# Mutations in a three-helix minibinder against a nucleotidyltransferase domain

## Starting design and its predicted pose

The target was a polymerase nucleotidyl transferase domain-containing protein from unclassified Deltaproteobacteria; the sequence used may be one domain of it. The binder was a minibinder of 75 residues. Both the structures and the outcomes below were computed with a structure prediction model, and none has been tested in the laboratory.

Target sequence: MAPTKIRKIVEKFKVGLRKAGFPPVRVYLFGSHARNEARRDSDIDICLVSREFKRHKERYRSEAVYIAFRTDPSIQLVLADPEEFKSNRLSPLFSRIRKEAIAA

Starting binder sequence: MELTKEEKLLLKRLISTLEEIGGPEDMEIIAEAYKEMSPKDFFKFLIKLFNSYSVEDESEEVKELKEAIEEVQKQ

The two are predicted to dock like this:
Amino acid sequence: MAPTKIRKIVEKFKVGLRKAGFPPVRVYLFGSHARNEARRDSDIDICLVSREFKRHKERYRSEAVYIAFRTDPSIQLVLADPEEFKSNRLSPLFSRIRKEAIAA
Amino acid sequence: MELTKEEKLLLKRLISTLEEIGGPEDMEIIAEAYKEMSPKDFFKFLIKLFNSYSVEDESEEVKELKEAIEEVQKQ
């Protein structure tokens, strides 16, 4: 389970996305915070999953990163559609994310 | 605080690369960020945006820029 500080940052980010009119997204914490190996300066690695990102990822990416940066500059985003998220063939990254991910 | 000469050079490379790999919405957000953020925050923001793309793009240009960013952040 993620520390209280990280959970609060992720919740604030989710509120920001909703206020900006984003479609519903699944939010996954991964990386060092998910592995409980984070250092003080570690990025907060977050994967956003939505079927809207299959055709509209560029539309959402820069705005999501902007909202994330205004929420906490430590947030680092990856956006995926569900097919990318489930696929082992497209990227080793998503295989690693699925193994580490904590639903947030 | 001001950007170093190395950071300024990387900033130019970041903007140029983001123009090529992104789209009009990206450039609008970048312009808004430029107006609202300090130079240090703007540099950090561009790195976060670039990193969100570079996960999907393994071209030699993107890999080289990623390495250059890591080197500057190490110092």

In the predicted complex, the binder's second and third helices lay against the target. Helix 2 faced a target helix: Asp26 and Ile29 met the target's Ser62, Ile29, Glu32 and Ala33 met its Tyr66, and Glu36 paired with its Tyr66 and Arg70. Helix 3 placed Phe45 among the target's Val65, Tyr66 and Phe69, and Leu49 beside its Arg61, Ser62 and Val65. Further along, Lys48 and Asn51 reached the target's Asp43 and Gln76, while Val55 touched its Leu93.

Each step began from the best design so far, which was replaced only by a variant predicted to bind better.

## Step 1: E32S + L49G

One would expect the E32S + L49G variant to bind the target much more weakly than the starting design, which was therefore kept. Glu32, on helix 2, had rested against the target's Tyr66, and Leu49, on helix 3, had filled space beside its Arg61, Ser62 and Val65. The variant's pose was too uncertain for new contacts to be read. Glycine has no side chain to replace leucine's nonpolar bulk, which may have contributed, but the two mutations were not separated.

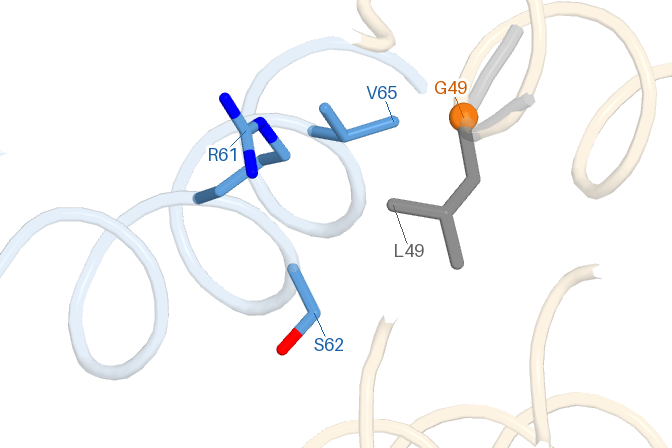
Close-up of L49G near the target's Arg61, Ser62 and Val65, with the old side chain gray, the new one orange and the target's residues blue; the variant is laid onto the earlier design's pose. The close-ups each come from a single predicted structure, whose polar contacts are dashed; a bond that most other predictions lack is treated as absent in the text.

## Step 2: E36R + F45R

E36R + F45R was predicted to be a large loss for binding, and the starting design stayed in place. Glu36, late in helix 2, had hydrogen-bonded to the target's Tyr66 and formed a salt bridge with its Arg70. Phe45, on helix 3, had sat against the target's Val65, Tyr66 and Phe69. No reliable pose emerged for the variant. Arginine at 36 would put positive charge near the target's Arg70, and at 45 it would put charge among nonpolar and aromatic side chains; either could have been harmful.

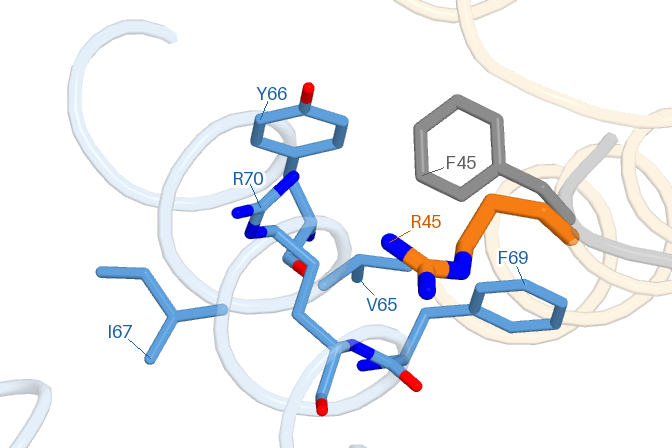
Close-up of F45R with the target's Val65, Tyr66, Ile67, Phe69 and Arg70, the variant laid onto the earlier design's pose.

## Step 3: F45Q + E56T

The F45Q + E56T variant's predicted affinity for the target decreased greatly, so neither mutation was carried forward. Phe45 had the same three target neighbors as before, Val65, Tyr66 and Phe69, whereas Glu56, in the loop after helix 3, had no lasting contact with the target. The new contacts could not be assigned with confidence. Glutamine is polar and lacks an aromatic ring, a plausible reason for the loss, although E56T was changed at the same time.

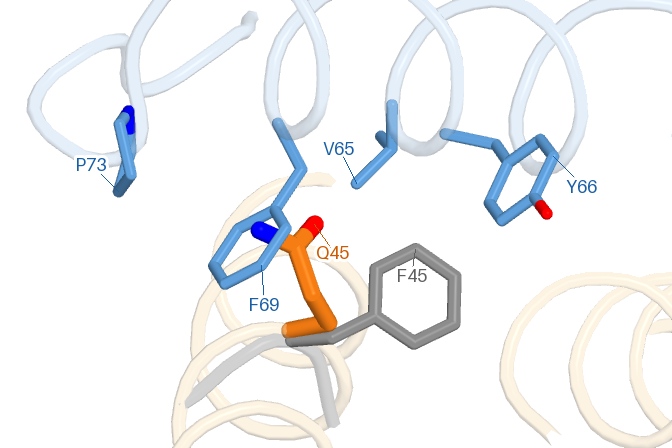
Close-up of F45Q with the target's Val65, Tyr66, Phe69 and Pro73, the variant laid onto the earlier design's pose.

## Step 4: E36R + L49K

If the binder is given E36R + L49K, it will likely bind the target much worse, and the starting design again remained the reference. The mutations removed Glu36's hydrogen bond to the target's Tyr66 and its salt bridge with Arg70, along with Leu49's nonpolar contacts at Arg61, Ser62 and Val65. Again the model gave no dependable placement. Both new side chains carry positive charge and would face an arginine of the target, so repulsion is a likely factor; the share of each is unknown.

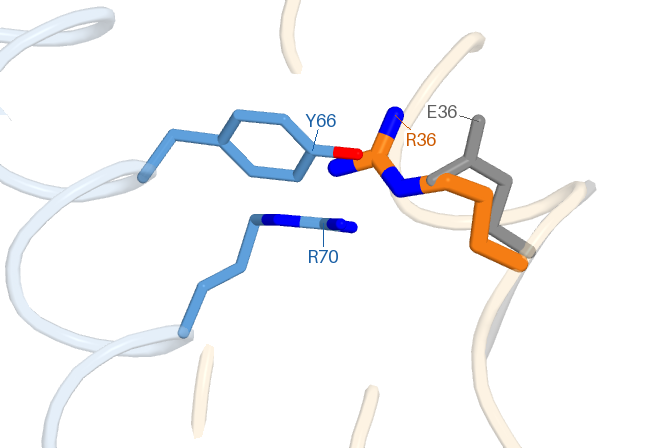
Close-up of E36R near the target's Tyr66 and Arg70, the variant laid onto the earlier design's pose.

## Step 5: S52T

One would expect the S52T variant to bind the target more tightly than the starting design, and it became the best design so far. Ser52, on helix 3, had only leaned on the target's Arg61. Thr52 kept that contact, added hydrogen bonds to Arg61 through both its side chain and its backbone, and reached the target's Leu77. Threonine keeps serine's hydroxyl and adds a methyl group, which probably suits a spot with both polar and nonpolar neighbors. Elsewhere, the binder's Tyr53 gained a hydrogen bond to the target's Glu58.

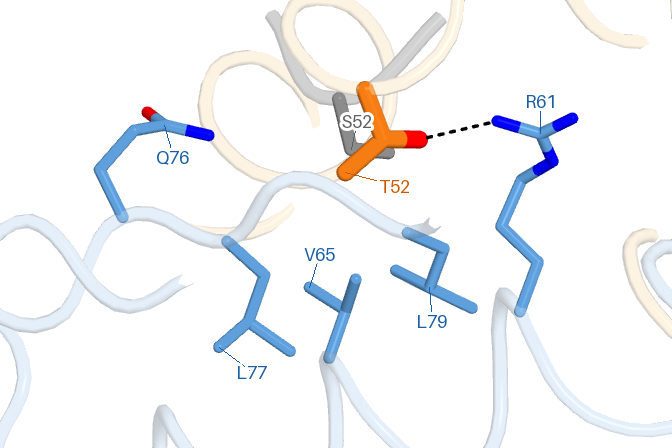
Close-up of S52T with the target's Arg61, Val65, Gln76, Leu77 and Leu79.

## Step 6: K48Y

K48Y was predicted to be a large loss for binding, and Lys48 was retained. In helix 3, Lys48 had formed a salt bridge with the target's Asp43, a backbone hydrogen bond to Gln76, and contacts with Ile75 and Gln76. Tyr48 instead lay against the target's Val65, Phe69 and Pro73, with a side-chain hydrogen bond to the backbone of Ile75. These new contacts evidently did not compensate, probably because tyrosine has no positive charge to pair with Asp43.

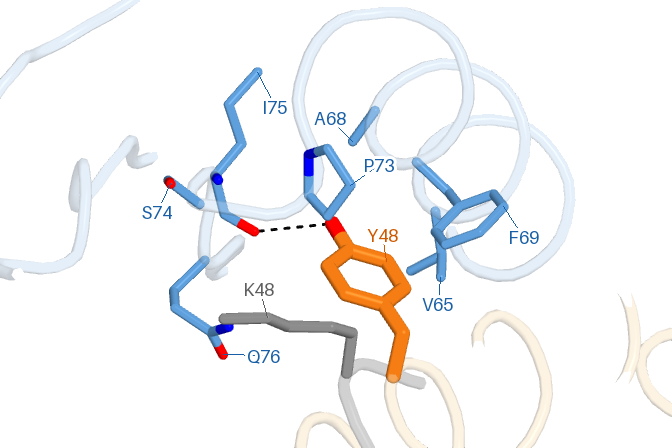
Close-up of K48Y with the target's Val65, Ala68, Phe69, Pro73, Ser74, Ile75 and Gln76.

## Step 7: I29L + E36L

The I29L + E36L variant's predicted affinity for the target decreased, and the S52T design was kept. On helix 2, Leu29 held the same target neighbors as Ile29, Ser62 and Tyr66. Leu36 lost both the hydrogen bond to the target's Tyr66 and the salt bridge with Arg70, keeping only a marginal contact with Tyr66. The loss of Glu36's charge and polarity is the more visible change, though the pair was not tested separately.

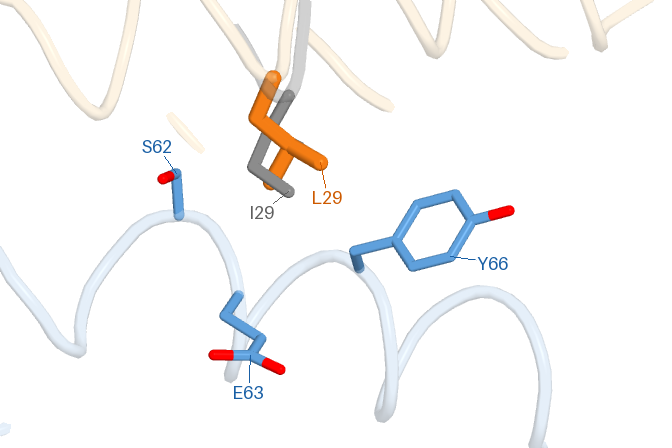
Close-up of I29L near the target's Ser62, Glu63 and Tyr66.

## Step 8: E25R + E32K

If the binder is given E25R + E32K, it will likely bind the target better, and both mutations were carried forward with S52T. Glu25, at the start of helix 2, had rested on the target's Arg59 and made a backbone hydrogen bond to Ser62; Arg25 formed a salt bridge with the target's Glu63 instead. Glu32 had made only slight contact with Tyr66, and Lys32 settled against it more fully. Replacing negative with positive charge near the target's Glu63 may have helped, but credit cannot be divided between the two. Tyr53's hydrogen bond to the target's Glu58 was lost.

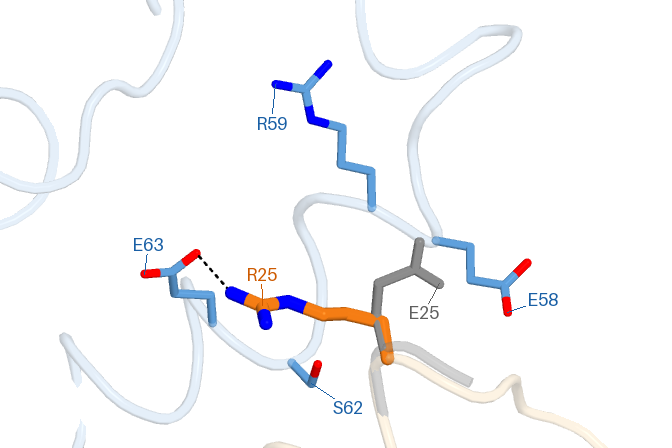
Close-up of E25R with the target's Glu58, Arg59, Ser62 and Glu63.

## Step 9: N51R

One would expect the N51R variant to bind the target about as tightly as the best design so far, which was left unchanged. Asn51, on helix 3, had hydrogen-bonded to the target's Gln76 and lain against it. Arg51 kept the contact but not the hydrogen bond, and the neighboring Lys48 also moved off Gln76. The longer side chain seems to have been tolerated here, and that one hydrogen bond may matter little.

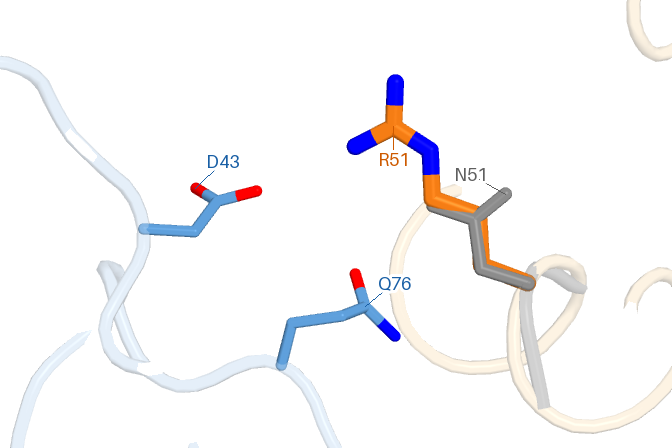
Close-up of N51R near the target's Asp43 and Gln76.

## Step 10: K32M + F45I

K32M + F45I was predicted to be a large loss for binding, so Lys32 and Phe45 both stayed. Met32 still rested on the target's Tyr66, as Lys32 had. Ile45 kept contact with the target's Tyr66 and Phe69 but no longer reached Val65. Isoleucine is nonpolar but smaller than phenylalanine and not aromatic, which may explain part of the loss; K32M could also have contributed.

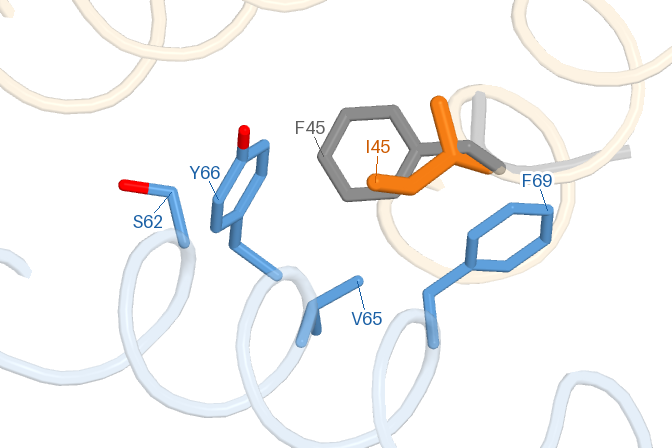
Close-up of F45I with the target's Ser62, Val65, Tyr66 and Phe69.

## Step 11: D41Y

The D41Y variant's predicted affinity for the target decreased, and Asp41 was kept. Asp41, near the start of helix 3, had touched the target's Phe69. Tyr41 touched it too, and Lys48 gained a contact with the same residue. The contacts therefore do not explain the result.

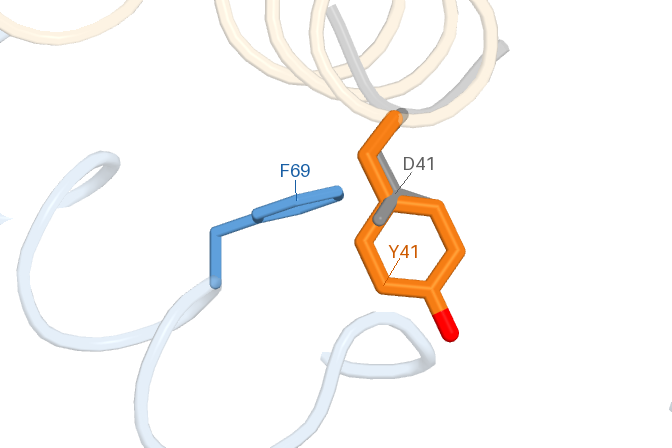
Close-up of D41Y near the target's Phe69.

## Step 12: I29S + Y53R

If the binder is given I29S + Y53R, it will likely bind the target worse, and the step 8 design remained the best so far. Ile29 had been in contact with the target's Ser62, Glu63 and Tyr66; Ser29 kept only a faint touch on Ser62. Tyr53, at the end of helix 3, had lain on the target's Arg61. Arg53 stayed there, close to a like charge, while forming a salt bridge with Glu58. The loss of nonpolar bulk at 29 is one plausible cause, but the mutations came together.

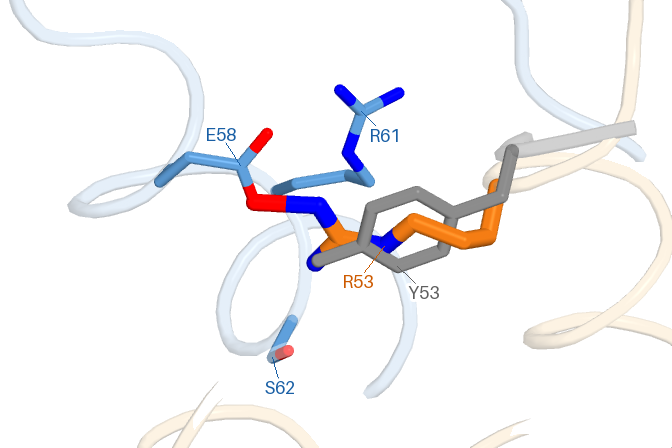
Close-up of Y53R with the target's Glu58, Arg61 and Ser62.

## Step 13: G23F

One would expect the G23F variant to bind the target about as tightly as the best design so far, and Gly23 was retained. In the loop before helix 2, Gly23 had made a backbone hydrogen bond to the target's Glu58. Phe23 gave that up and lay against the same residue. The exchange of one contact for another may have roughly balanced.

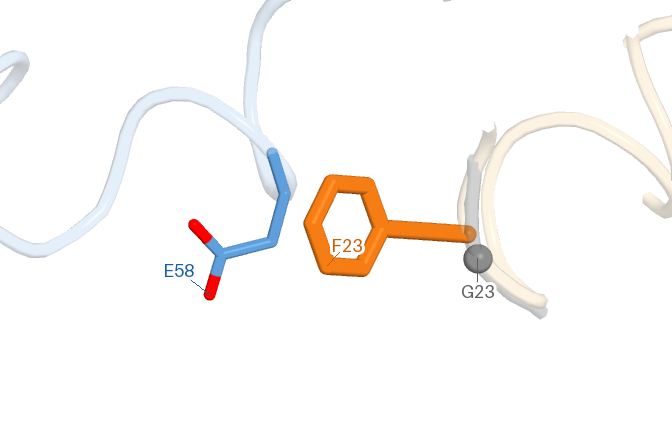
Close-up of G23F near the target's Glu58.

## Step 14: D41E + K48R

D41E + K48R was predicted to be binding-neutral, and neither mutation was carried forward. Glu41 kept Asp41's contact with the target's Phe69. Arg48 kept Lys48's salt bridge with the target's Asp43 and backbone hydrogen bond to Gln76, and added side-chain hydrogen bonds to Gln76 and to the backbones of Pro73 and Ile75. Both mutations preserved charge, which probably accounts for their tolerance; the extra hydrogen bonds brought no predicted benefit.

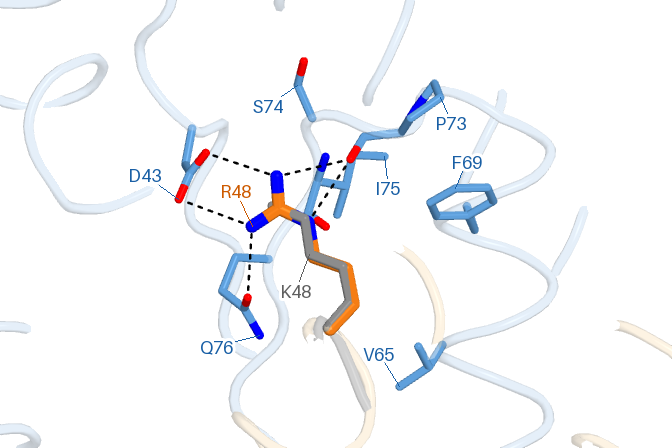
Close-up of K48R with the target's Asp43, Val65, Phe69, Pro73, Ser74, Ile75 and Gln76.

## Step 15: K32S + D41T

The K32S + D41T variant's predicted affinity for the target decreased greatly, and the best design so far was unchanged. Ser32 lost Lys32's contact with the target's Tyr66, whereas Thr41 still touched Phe69. Serine is probably too short to cover Tyr66, but the size of the drop cannot be assigned to either mutation.

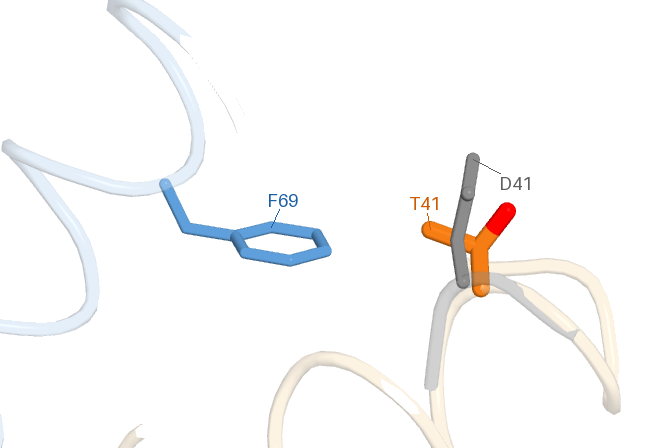
Close-up of D41T near the target's Phe69.

## Step 16: F45K + E56D

If the binder is given F45K + E56D, it will likely bind the target much worse, so Phe45 and Glu56 were kept. Phe45 still occupied its place by the target's Val65, Tyr66 and Phe69. Glu56 now formed salt bridges with the target's Lys57 and Arg61, though it also lay near the like charge of Glu84. The variant's own contacts could not be read reliably. Aspartate retains the negative charge at 56, so the charged lysine among the target's nonpolar side chains is the likelier problem, though this was not isolated.

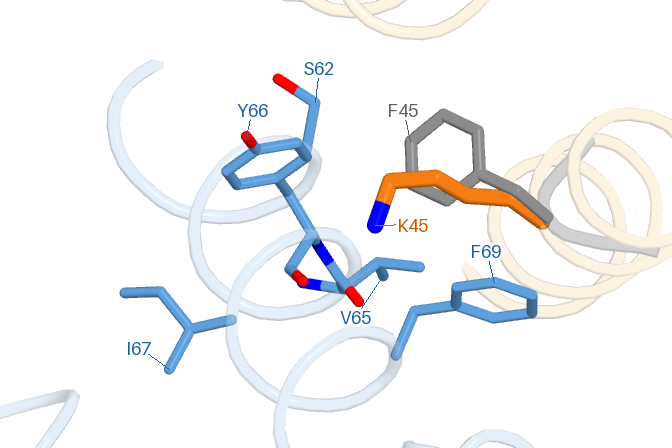
Close-up of F45K with the target's Ser62, Val65, Tyr66, Ile67 and Phe69, the variant laid onto the earlier design's pose.

## Step 17: Y53I + V55A

One would expect the Y53I + V55A variant to bind the target more tightly than the best design so far, and it took that place. Ile53 still rested on the target's Arg61, while Ala55 made less contact with Leu93 than Val55 had. Elsewhere, Asp26 gained a salt bridge with the target's Arg61, and Thr52 gained contact with Val65 and a hydrogen bond to Gln76. Some contacts were lost, including Leu49's with Arg61. The smaller side chains may have let the interface resettle, but neither mutation can be credited alone.

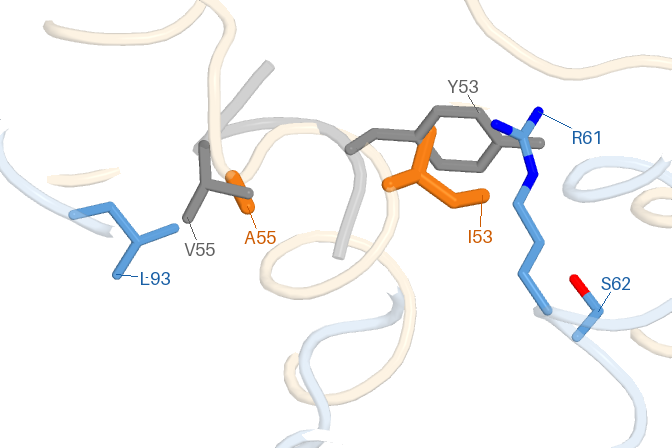
Close-up of Y53I and V55A with the target's Arg61, Ser62 and Leu93.

## Step 18: D26E + K48R

D26E + K48R was predicted to be binding-neutral, and Asp26 and Lys48 were kept. Glu26 held the salt bridge with the target's Arg61 but lost the hydrogen bond to Ser62. Arg48 kept the salt bridge with Asp43 and gained several contacts, while Arg25 lost its salt bridge with the target's Glu63. Charge was again conserved at both mutated positions, which fits the unchanged outcome.

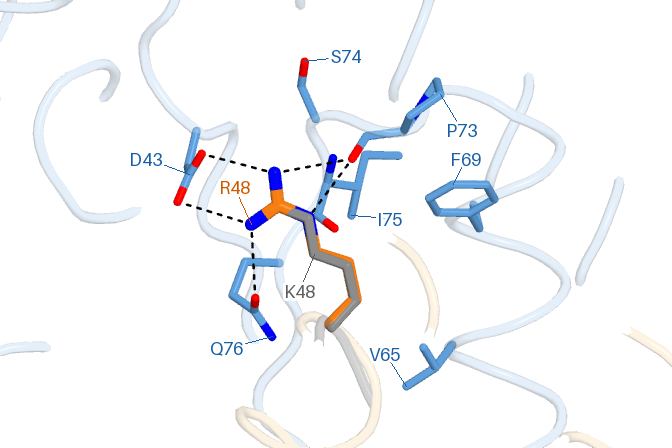
Close-up of K48R with the target's Asp43, Val65, Phe69, Pro73, Ser74, Ile75 and Gln76.

## Step 19: T52M

The T52M variant's predicted affinity for the target decreased, and Thr52 was kept. Met52 lay against the target's Arg61, Val65 and Leu77, but the hydrogen bonds to Gln76 and to the backbone of Leu77 disappeared. Lys48 also lost its salt bridge with Asp43. Methionine has no hydroxyl, so its added nonpolar contact probably came at the cost of those polar ones.

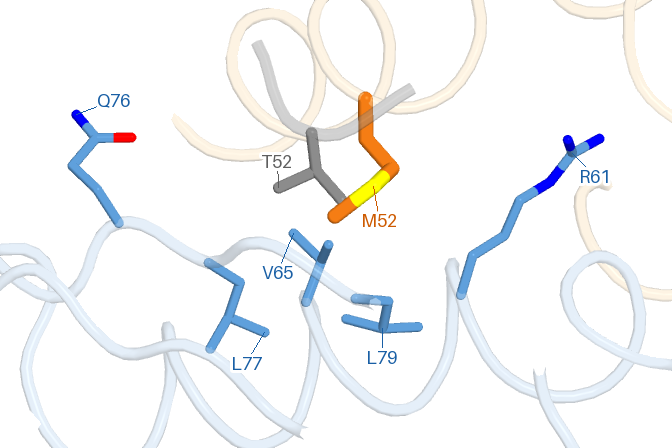
Close-up of T52M with the target's Arg61, Val65, Gln76, Leu77 and Leu79.

## Final design

The best design overall was the step 17 variant, which carried E25R, E32K, S52T, Y53I and V55A. It was predicted to bind far better than the starting design, in a confidently modelled pose.

Final binder sequence: MELTKEEKLLLKRLISTLEEIGGPRDMEIIAKAYKEMSPKDFFKFLIKLFNTISAEDESEEVKELKEAIEEVQKQ

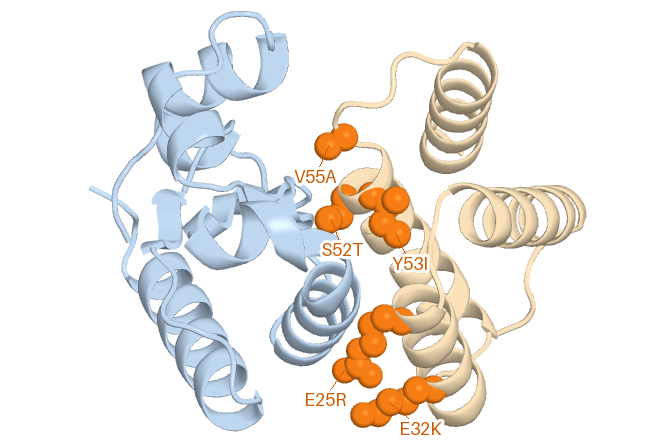
The whole final complex, with the target pale blue, the binder pale orange, and the side chains that differ from the start shown as orange spheres.

## What this target wants from a binder

The predictions favor a large aromatic side chain at binder position 45, against the target's Val65, Tyr66 and Phe69. Arginine, glutamine, isoleucine and lysine all came with large losses there, although always alongside another mutation. Leucine at 49 is favored beside the target's Ser62 and Val65; glycine and lysine both accompanied large losses, again in pairs. Ile29 appears useful near Ser62 and Tyr66, with less certainty.

Position 48 calls for positive charge facing the target's Asp43: arginine was tolerated in two pairs, whereas tyrosine alone was a large loss. Position 52 favors threonine, which combines a hydroxyl with a small nonpolar group; it improved on serine and outperformed methionine, each tested singly.

On helix 2, positive charge at 25 and 32 is favored as a pair, near the target's Glu63 and Tyr66. A negative charge at 36 is suggested by Tyr66 and Arg70, since arginine and leucine there both came with losses, though never alone. An acidic residue at 41 seems safest, for reasons the contacts do not show. Isoleucine at 53 with alanine at 55 is favored only as a combination.

Positions 23 and 51 appear more permissive. The main things to avoid are polar or charged side chains at 45, loss of positive charge at 48, and added positive charge near the target's Arg61 and Arg70.